The nanobody studied here covers a helical surface of the flagellar protein FlgN from Bdellovibrionales. On this surface, a hydrophobic patch of phenylalanine, tyrosine and methionine lies among glutamates, histidines and amide side chains. All structures are computed, and the consequence of each substitution is deduced from how a structure prediction model rates the interface, not from measurement.

Target sequence: MTRIVQLLQQKNHYLEKFFSLNESELLGFKQGRFDSLEYFYQTREKILEQLRYIDGQLAKTQEDLPIEERPHRDIREEVMNHLAMKDQYVREILNQDLQILACIEEAKSAIIRELQEVRRSKRAVSGYKSKPMNHRLNEEA

Starting nanobody: QVQLVESGGGLVQVGGSLRLSCVVSGSIFRINNVGWYRQAPGKRREMVADITNNGKTNYAGSVKGRFTISRDNAKKTSYLQMNNVKPEDTGVYYCRLYPSTDYWGQGTQVTVSS

This is the structural model for those sequences.
Amino acid sequence: MTRIVQLLQQKNHYLEKFFSLNESELLGFKQGRFDSLEYFYQTREKILEQLRYIDGQLAKTQEDLPIEERPHRDIREEVMNHLAMKDQYVREILNQDLQILACIEEAKSAIIRELQEVRRSKRAVSGYKSKPMNHRLNEEA
Amino acid sequence: QVQLVESGGGLVQVGGSLRLSCVVSGSIFRINNVGWYRQAPGKRREMVADITNNGKTNYAGSVKGRFTISRDNAKKTSYLQMNNVKPEDTGVYYCRLYPSTDYWGQGTQVTVSS
Repeated sequence: MTRIVQLLQQKNHYLEKFFSLNESELLGFKQGRFDSLEYFYQTREKILEQLRYIDGQLAKTQEDLPIEERPHRDIREEVMNHLAMKDQYVREILNQDLQILACIEEAKSAIIRELQEVRRSKRAVSGYKSKPMNHRLNEEA
Repeated sequence: QVQLVESGGGLVQVGGSLRLSCVVSGSIFRINNVGWYRQAPGKRREMVADITNNGKTNYAGSVKGRFTISRDNAKKTSYLQMNNVKPEDTGVYYCRLYPSTDYWGQGTQVTVSS
């Protein structure tokens, strides 16, 4: 039972690392800065690997738990507290990920709008100088 | 990096009051428990009070009824209100953020004089 508490505590530690990385990087993303995006995702993947390993160890430990090690009330409460903390971290991280995705989509949309503006300007200049022969030709340019 | 900064320490007369503050620089404050600890010269660091992320409080017997711990999640700050202070309350007071992490502040000195 002590091993389960230790594993849950370790899981919450890595969830904190994930949350703190997201919080730190999200400040830059909201300002339209994505310089460290590859490093950000690489670091997140390393944390996720540790979380998957810990989850595997939790599942294995729960299968092997002897009946005589049924938790004392204090230990049961400690487990429940760590589980509640885990749930809160998961909810907060999901909210962060939604914000991160929104920042990325906004940046992508801004680039697309800039490209469309260049295309419209190119068509307008072409139409002014050479008088368009048909609308289709300008769209393919 | 998350940082914890204590303030509000100083000189206080026996029987007086003092309010300590611990400001945390990250939103993990809201998710974790806050503990206040103290260390007198030549003694081991001891727990004074803690408050869970749900607001449940626990006090050492030596301060029960005299000290009050609180937290303000919007300000990412914990307070330790010290009333009716005694000479044995003298020491360096630290705040701690746990259990998903184990971050400590640098401490603030409290000196109780007669």

Residues are numbered sequentially along each chain, not by an antibody scheme. In the starting design, which is the first baseline, CDR1 lays Ser27, Ile28 and Ile31 against the target's Phe19, while its Arg30 forms a salt bridge with the target's Glu92. Asn53 of CDR2 hydrogen-bonds to the target's Gln88. In CDR3, Pro99 rests on the target's His82 and Met85, and Ser100 reaches its Asn12, His13 and Tyr89.

The first trial combines I31M with T52K and is expected to enhance affinity. In CDR1, Met31 keeps isoleucine's contacts with the target's Phe19, Gln88 and Tyr89 and extends to Glu92, suggesting that a flexible, unbranched chain suits this patch. In CDR2, Lys52 only grazes the target's Asn81. The CDR3 backbone also gains hydrogen bonds to the target's Gln9, although Ser100 loses its bond to Tyr89. Both substitutions enter the baseline.

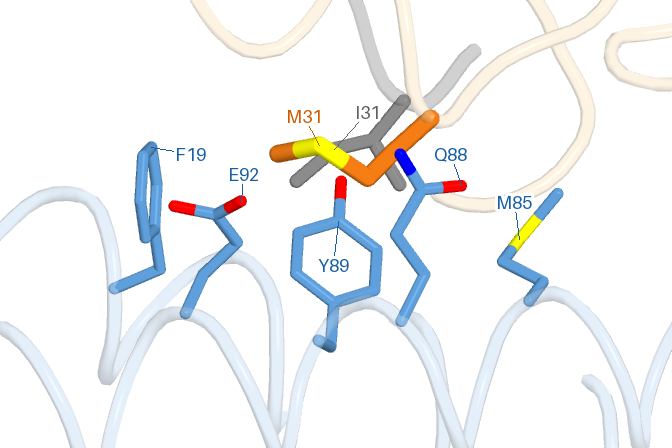
I31M beside target Phe19, Gln88, Tyr89 and Glu92, with the old side chain gray, the new one orange and target residues blue. Here and below, any dashes link polar atoms that lie close in one sampled model; the text goes by what most predictions agree on, which may be fewer bonds.

With K52S and G55D in CDR2, the nanobody is predicted to bind more weakly. Neither new residue makes a lasting contact. The bonds from Ser100 to the target's Gln9 and from Tyr103 to its Glu16 disappear, while Ser100 regains Asn12 and Tyr89. These mixed, indirect changes offer no clear explanation, and the baseline stands.

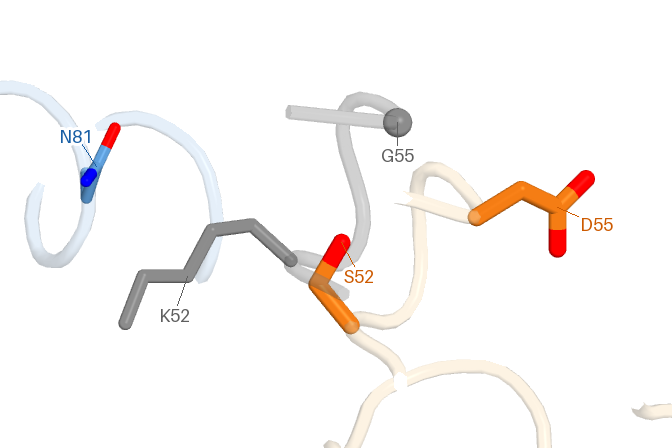
K52S and G55D near target Asn81.

Pairing N54Y in CDR2 with P99N in CDR3 makes binding much less likely, by the model, which cannot place the variant reliably. Asn54 only skirts the target's Asn81, whereas Pro99 sits against His82 and Met85. A polar amide may suit that spot poorly, or the bulky tyrosine may be responsible. Neither is kept.

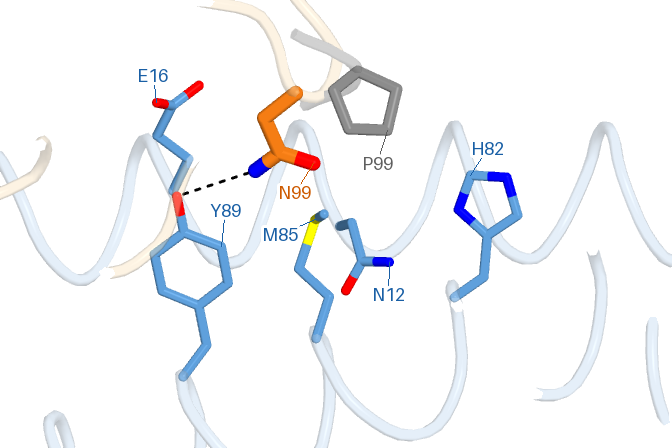
P99N among target Asn12, Glu16, His82, Met85 and Tyr89.

For S27F with P99D, the predicted effect is strongly negative, and no dependable complex emerges. Phenylalanine cannot reproduce the hydrogen bond from Ser27 to the target's Glu23, and aspartate would bring a charge next to the target's nonpolar Met85. Either could be costly, and both are discarded.

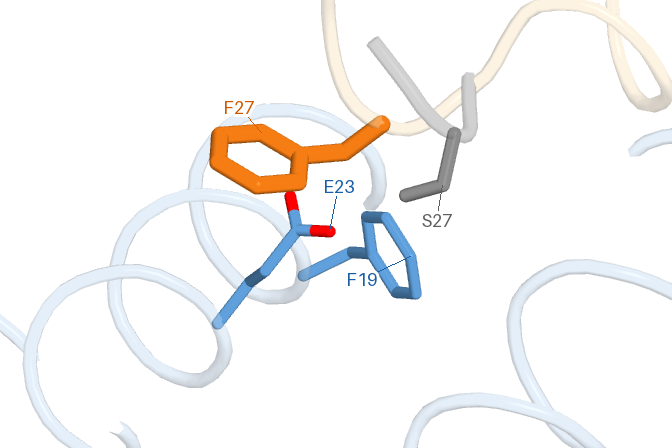
S27F near target Phe19 and Glu23, with the variant overlaid on the baseline pose.

The CDR1 substitutions R30S and M31L are expected to reduce affinity sharply, leaving the binding geometry uncertain. Serine has neither the charge nor the reach for arginine's salt bridge with the target's Glu92. Leucine remains hydrophobic, but its branched shape may fit less well among the target's Phe19, Gln88 and Tyr89. The baseline is unchanged.

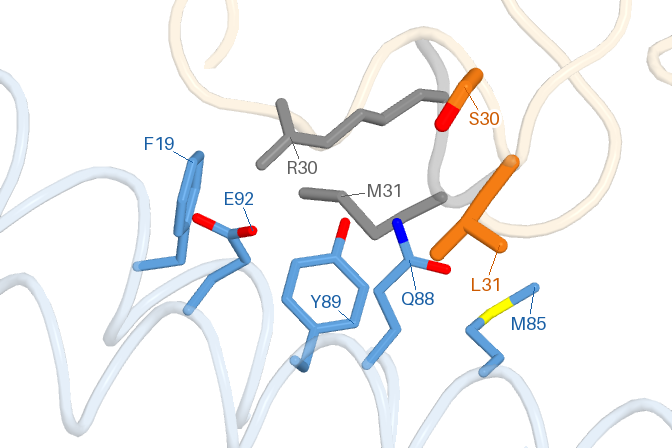
R30S and M31L beside target Phe19, Gln88, Tyr89 and Glu92.

Next come N54T and T101S, which together are predicted to be helpful. In CDR3, Ser101 retains threonine's hydrogen bonds to the target's His13 and Glu16, gives up close packing with His13, and adds a backbone bond to Glu16. Losing a methyl group may let the loop settle better, since Ser100 now also bonds to Glu16. Thr54 merely brushes the target's Ala84, and the binder's Asn33 gains a bond to Asn81. This pair is carried forward.

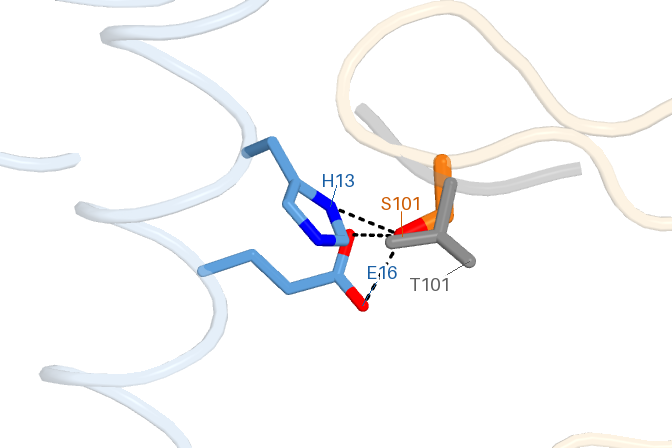
T101S with target His13 and Glu16.

A variant carrying I28N and S100A is far less likely to bind, by the model, and has no well-defined position on the target. Asparagine puts a polar group where Ile28 of CDR1 lies against the target's Glu16 and Phe19. Alanine removes the hydroxyl from Ser100, a residue that hydrogen-bonds to the target's Glu16 and Tyr89. Both are set aside.

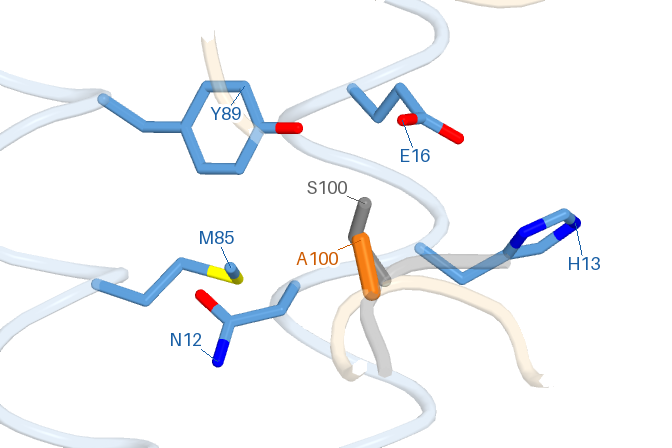
S100A among target Asn12, His13, Glu16 and Tyr89.

At the same positions, I28V and S100P are predicted to be very harmful. The shorter Val28 still meets the target's Phe19 but no longer Glu16. Pro100 lies against the target's Asn12, His13 and Glu16, yet with no hydroxyl or backbone NH it makes none of serine's hydrogen bonds. Neighboring Pro99 and Ser101 lose bonds too. Contact alone apparently cannot replace this polar network, and the baseline remains.

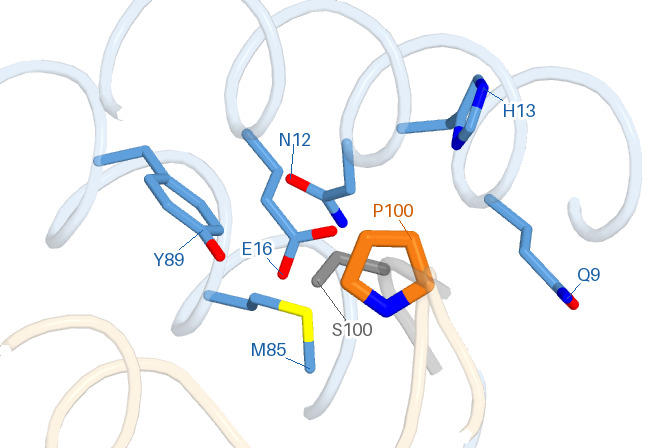
S100P among target Gln9, Asn12, His13, Glu16 and Tyr89.

Combining S27A with K52H gives a nanobody predicted to bind much more weakly. Ala27 preserves the contact with the target's Phe19 but loses the hydrogen bond to Glu23, while His52, like lysine, hardly reaches Asn81. The missing hydroxyl is the likelier cause, though the trial does not isolate it. The pair is dropped.

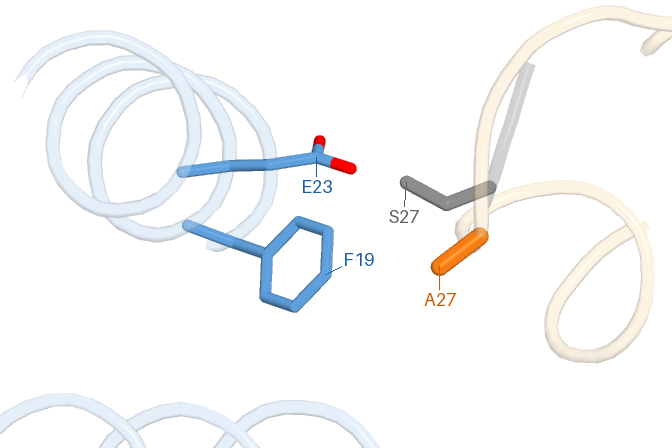
S27A with target Phe19 and Glu23.

The predicted effect of Y98F and Y103K, both in CDR3, is negative. Phe98 stays at the fringe of the target's Met85, as tyrosine does. Lys103 loses tyrosine's hydrogen bond to the target's Glu16 and forms no salt bridge in its place, despite the complementary charge. Pro99, Ser100 and Ser101 also shed contacts, hinting at a disturbed loop. Neither substitution is retained.

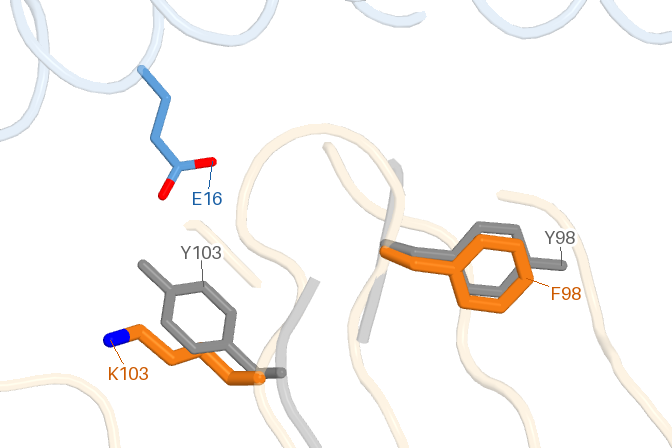
Y98F and Y103K, shown with target Glu16.

Introducing K56R and Y103N is predicted to be harmless, with no appreciable gain. Lys56 of CDR2 forms a salt bridge with the target's Glu77 but also lies near the like-charged Arg73. Arg56 has neither interaction and only skims Glu77. Asn103 loses the bond to the target's Glu16, and Ser101 its bond to His13. Relief of repulsion may offset these losses, or the bonds may matter little. The baseline keeps Lys56 and Tyr103.

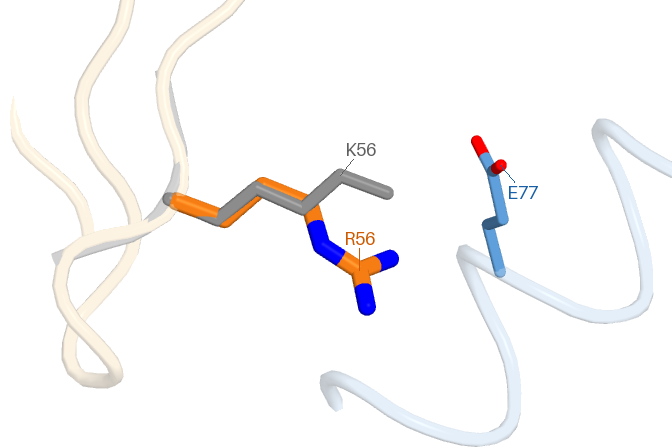
K56R with target Glu77.

Together, P99D and Y103F are expected to reduce affinity greatly, and the model finds no convincing arrangement. Phenylalanine cannot hydrogen-bond to the target's Glu16, but the previous trial tolerates losing that bond. Suspicion therefore falls on aspartate, whose charge would replace proline's nonpolar ring beside the target's His82 and Met85. Both are rejected.

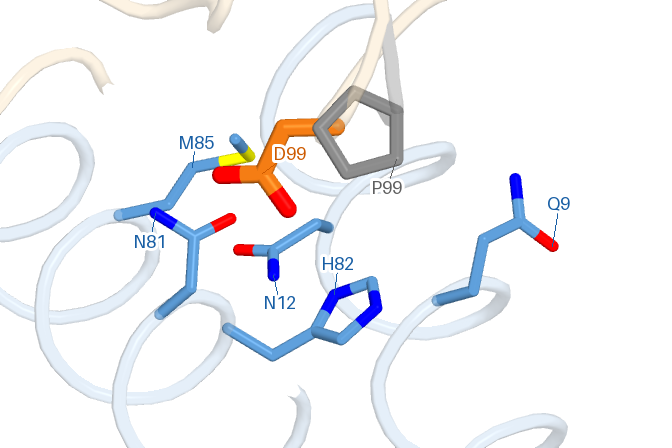
P99D near target Gln9, His82 and Met85, with the variant overlaid on the baseline pose.

With N53L and Y98Q, binding is predicted to be far weaker. Leu53 trades asparagine's hydrogen bond to the target's Gln88 for contact with Ala84 and Met85 and a backbone bond to Asn81, while Gln98 leaves the interface. CDR2 gains further contacts, but Ser27 and Ile28 lose the target's Phe19, and Ser27 also loses Glu23. The nanobody seems to tilt toward CDR2 at the expense of CDR1, and the baseline holds.

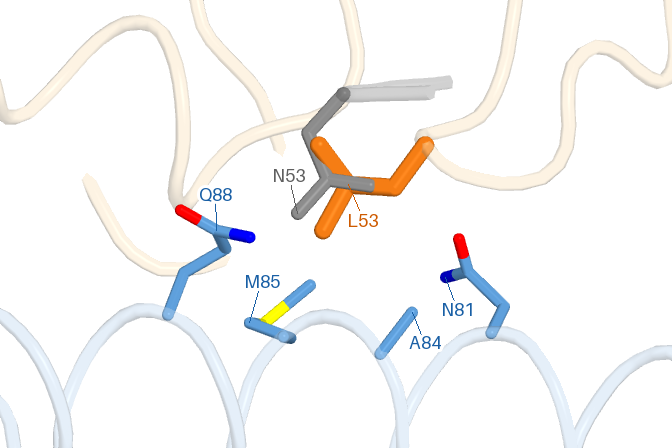
N53L among target Asn81, Ala84, Met85 and Gln88.

For K52T with P99G, the predicted effect is positive. Thr52 restores the starting residue and, like lysine, only grazes the target's Asn81. Gly99 gives up proline's backbone bond to the target's Gln9 and its close fit against His82 and Met85, touching them only lightly. The contacts do not explain the gain, although glycine might relieve crowding or strain in CDR3. This variant becomes the baseline.

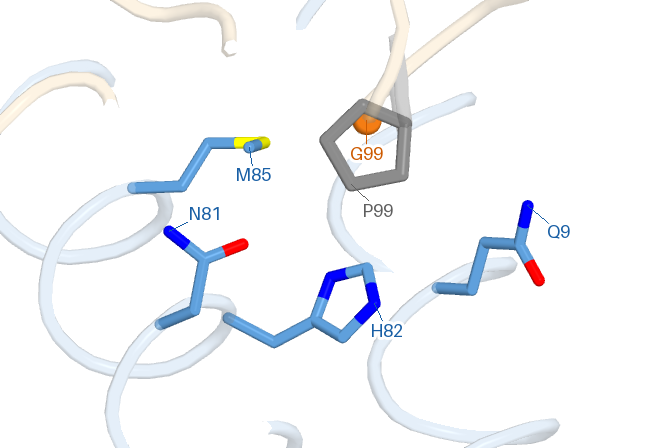
P99G near target Gln9, Asn81, His82 and Met85.

The CDR3 substitutions G99R and S101I are predicted to be severely harmful, with no trustworthy complex to inspect. Arginine would push a long, charged chain toward the target's Gln9, His82 and Met85. Isoleucine lacks the hydroxyl that serine and threonine offer to the target's His13 and Glu16. Neither is adopted.

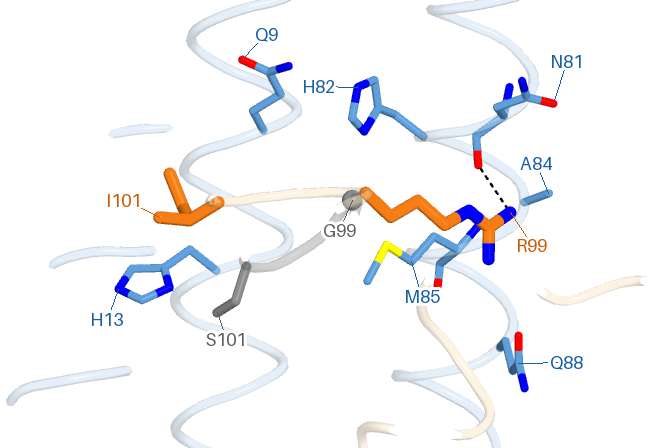
G99R and S101I among target Gln9, His13, His82 and Met85.

Exchanging I28S and G99L leaves the nanobody much less likely to bind, by the model, and its placement is again uncertain. Serine removes most of the hydrophobic surface that Ile28 presents to the target's Phe19. Leucine should suit the target's Met85 chemically, so if it contributes to the loss, size or backbone geometry is the more plausible reason. The baseline is retained.

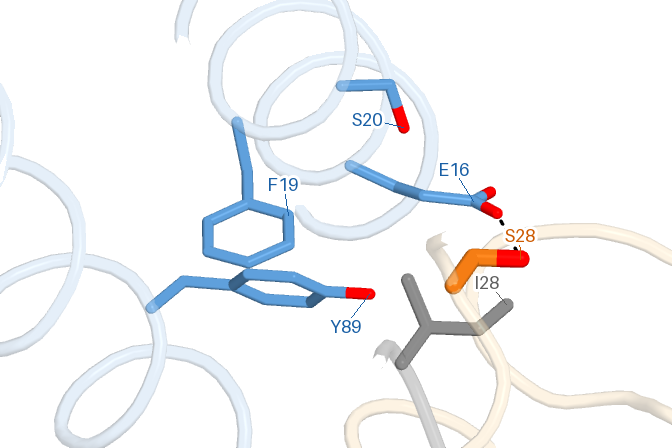
I28S near target Glu16, Phe19, Ser20 and Tyr89.

In CDR1, S27P and M31L are expected to reduce affinity substantially. Pro27 touches the target's Phe19 and Glu23 but cannot hydrogen-bond to the glutamate. Leu31 meets the same target residues as methionine does in this baseline: Phe19, Gln88 and Tyr89. The lost bond echoes S27A, although leucine's shape or proline's rigidity may also matter. Both are discarded.

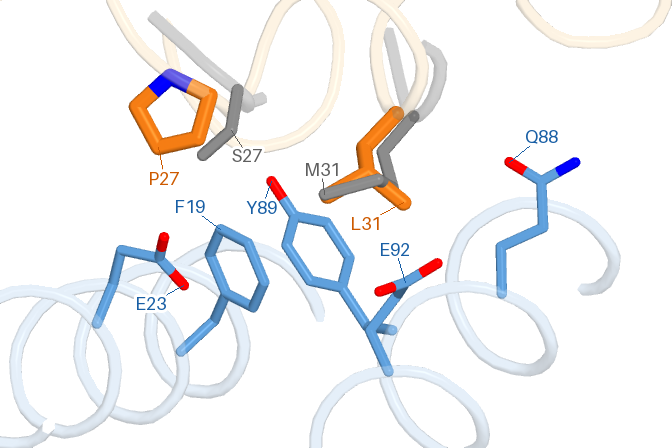
S27P and M31L beside target Phe19, Glu23, Gln88 and Tyr89.

The combination of T54N and S100L has a strongly negative predicted effect and yields no reliable binding mode. Asn54 is a peripheral residue that earlier baselines accommodate. Leucine is thus the likelier cause, replacing a small hydrogen-bonding side chain with nonpolar bulk among the target's Asn12, His13, Glu16 and Tyr89. The baseline stays.

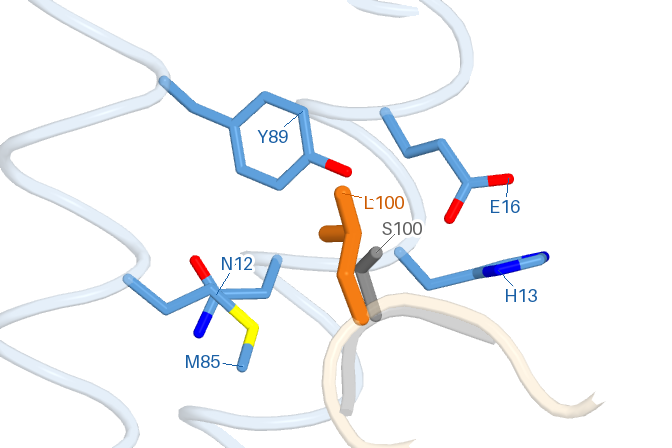
S100L among target Asn12, His13, Glu16 and Tyr89, with the variant overlaid on the baseline pose.

The best design is therefore the one reached with K52T and P99G. It differs from the start by I31M, N54T, P99G and T101S, has a confidently modelled interface, and is predicted to bind much more tightly than the starting nanobody.

Final nanobody: QVQLVESGGGLVQVGGSLRLSCVVSGSIFRMNNVGWYRQAPGKRREMVADITNTGKTNYAGSVKGRFTISRDNAKKTSYLQMNNVKPEDTGVYYCRLYGSSDYWGQGTQVTVSS

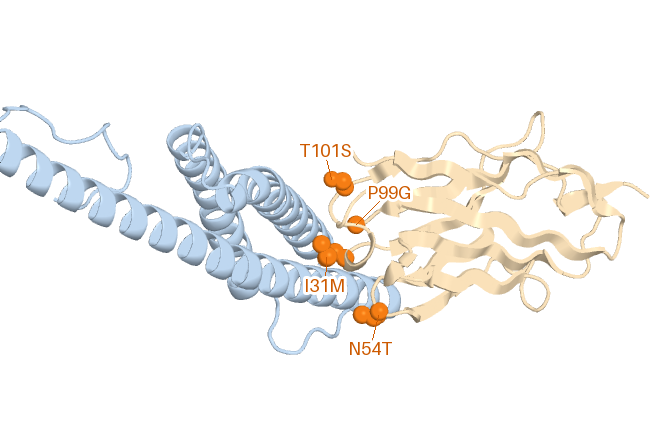
The final complex, with the target pale blue, the binder pale orange and side chains that differ from the start as orange spheres.

Because substitutions are tested in pairs, lessons about single positions remain inferences. In CDR1, the predictions favor hydrophobic Ile28 and Met31 against the target's Phe19 and Tyr89 patch, flanked by Ser27 bonding to its Glu23, Arg30 pairing with its Glu92 and Asn32 bonding to its Tyr89. In CDR3, they favor glycine at position 99, followed by small hydroxyl-bearing residues at 100 and 101 that engage the target's His13, Glu16 and Tyr89. The binder's Asn33 and Asn53 add bonds to the target's Asn81, while the bonds from Lys56 and Tyr103 appear more dispensable. The predictions disfavor removing the hydroxyl at binder positions 27, 100 or 101, shortening Ile28 or making it polar, placing bulk or charge at 99, and gaining CDR2 contacts at the cost of CDR1's hold on the target's Phe19.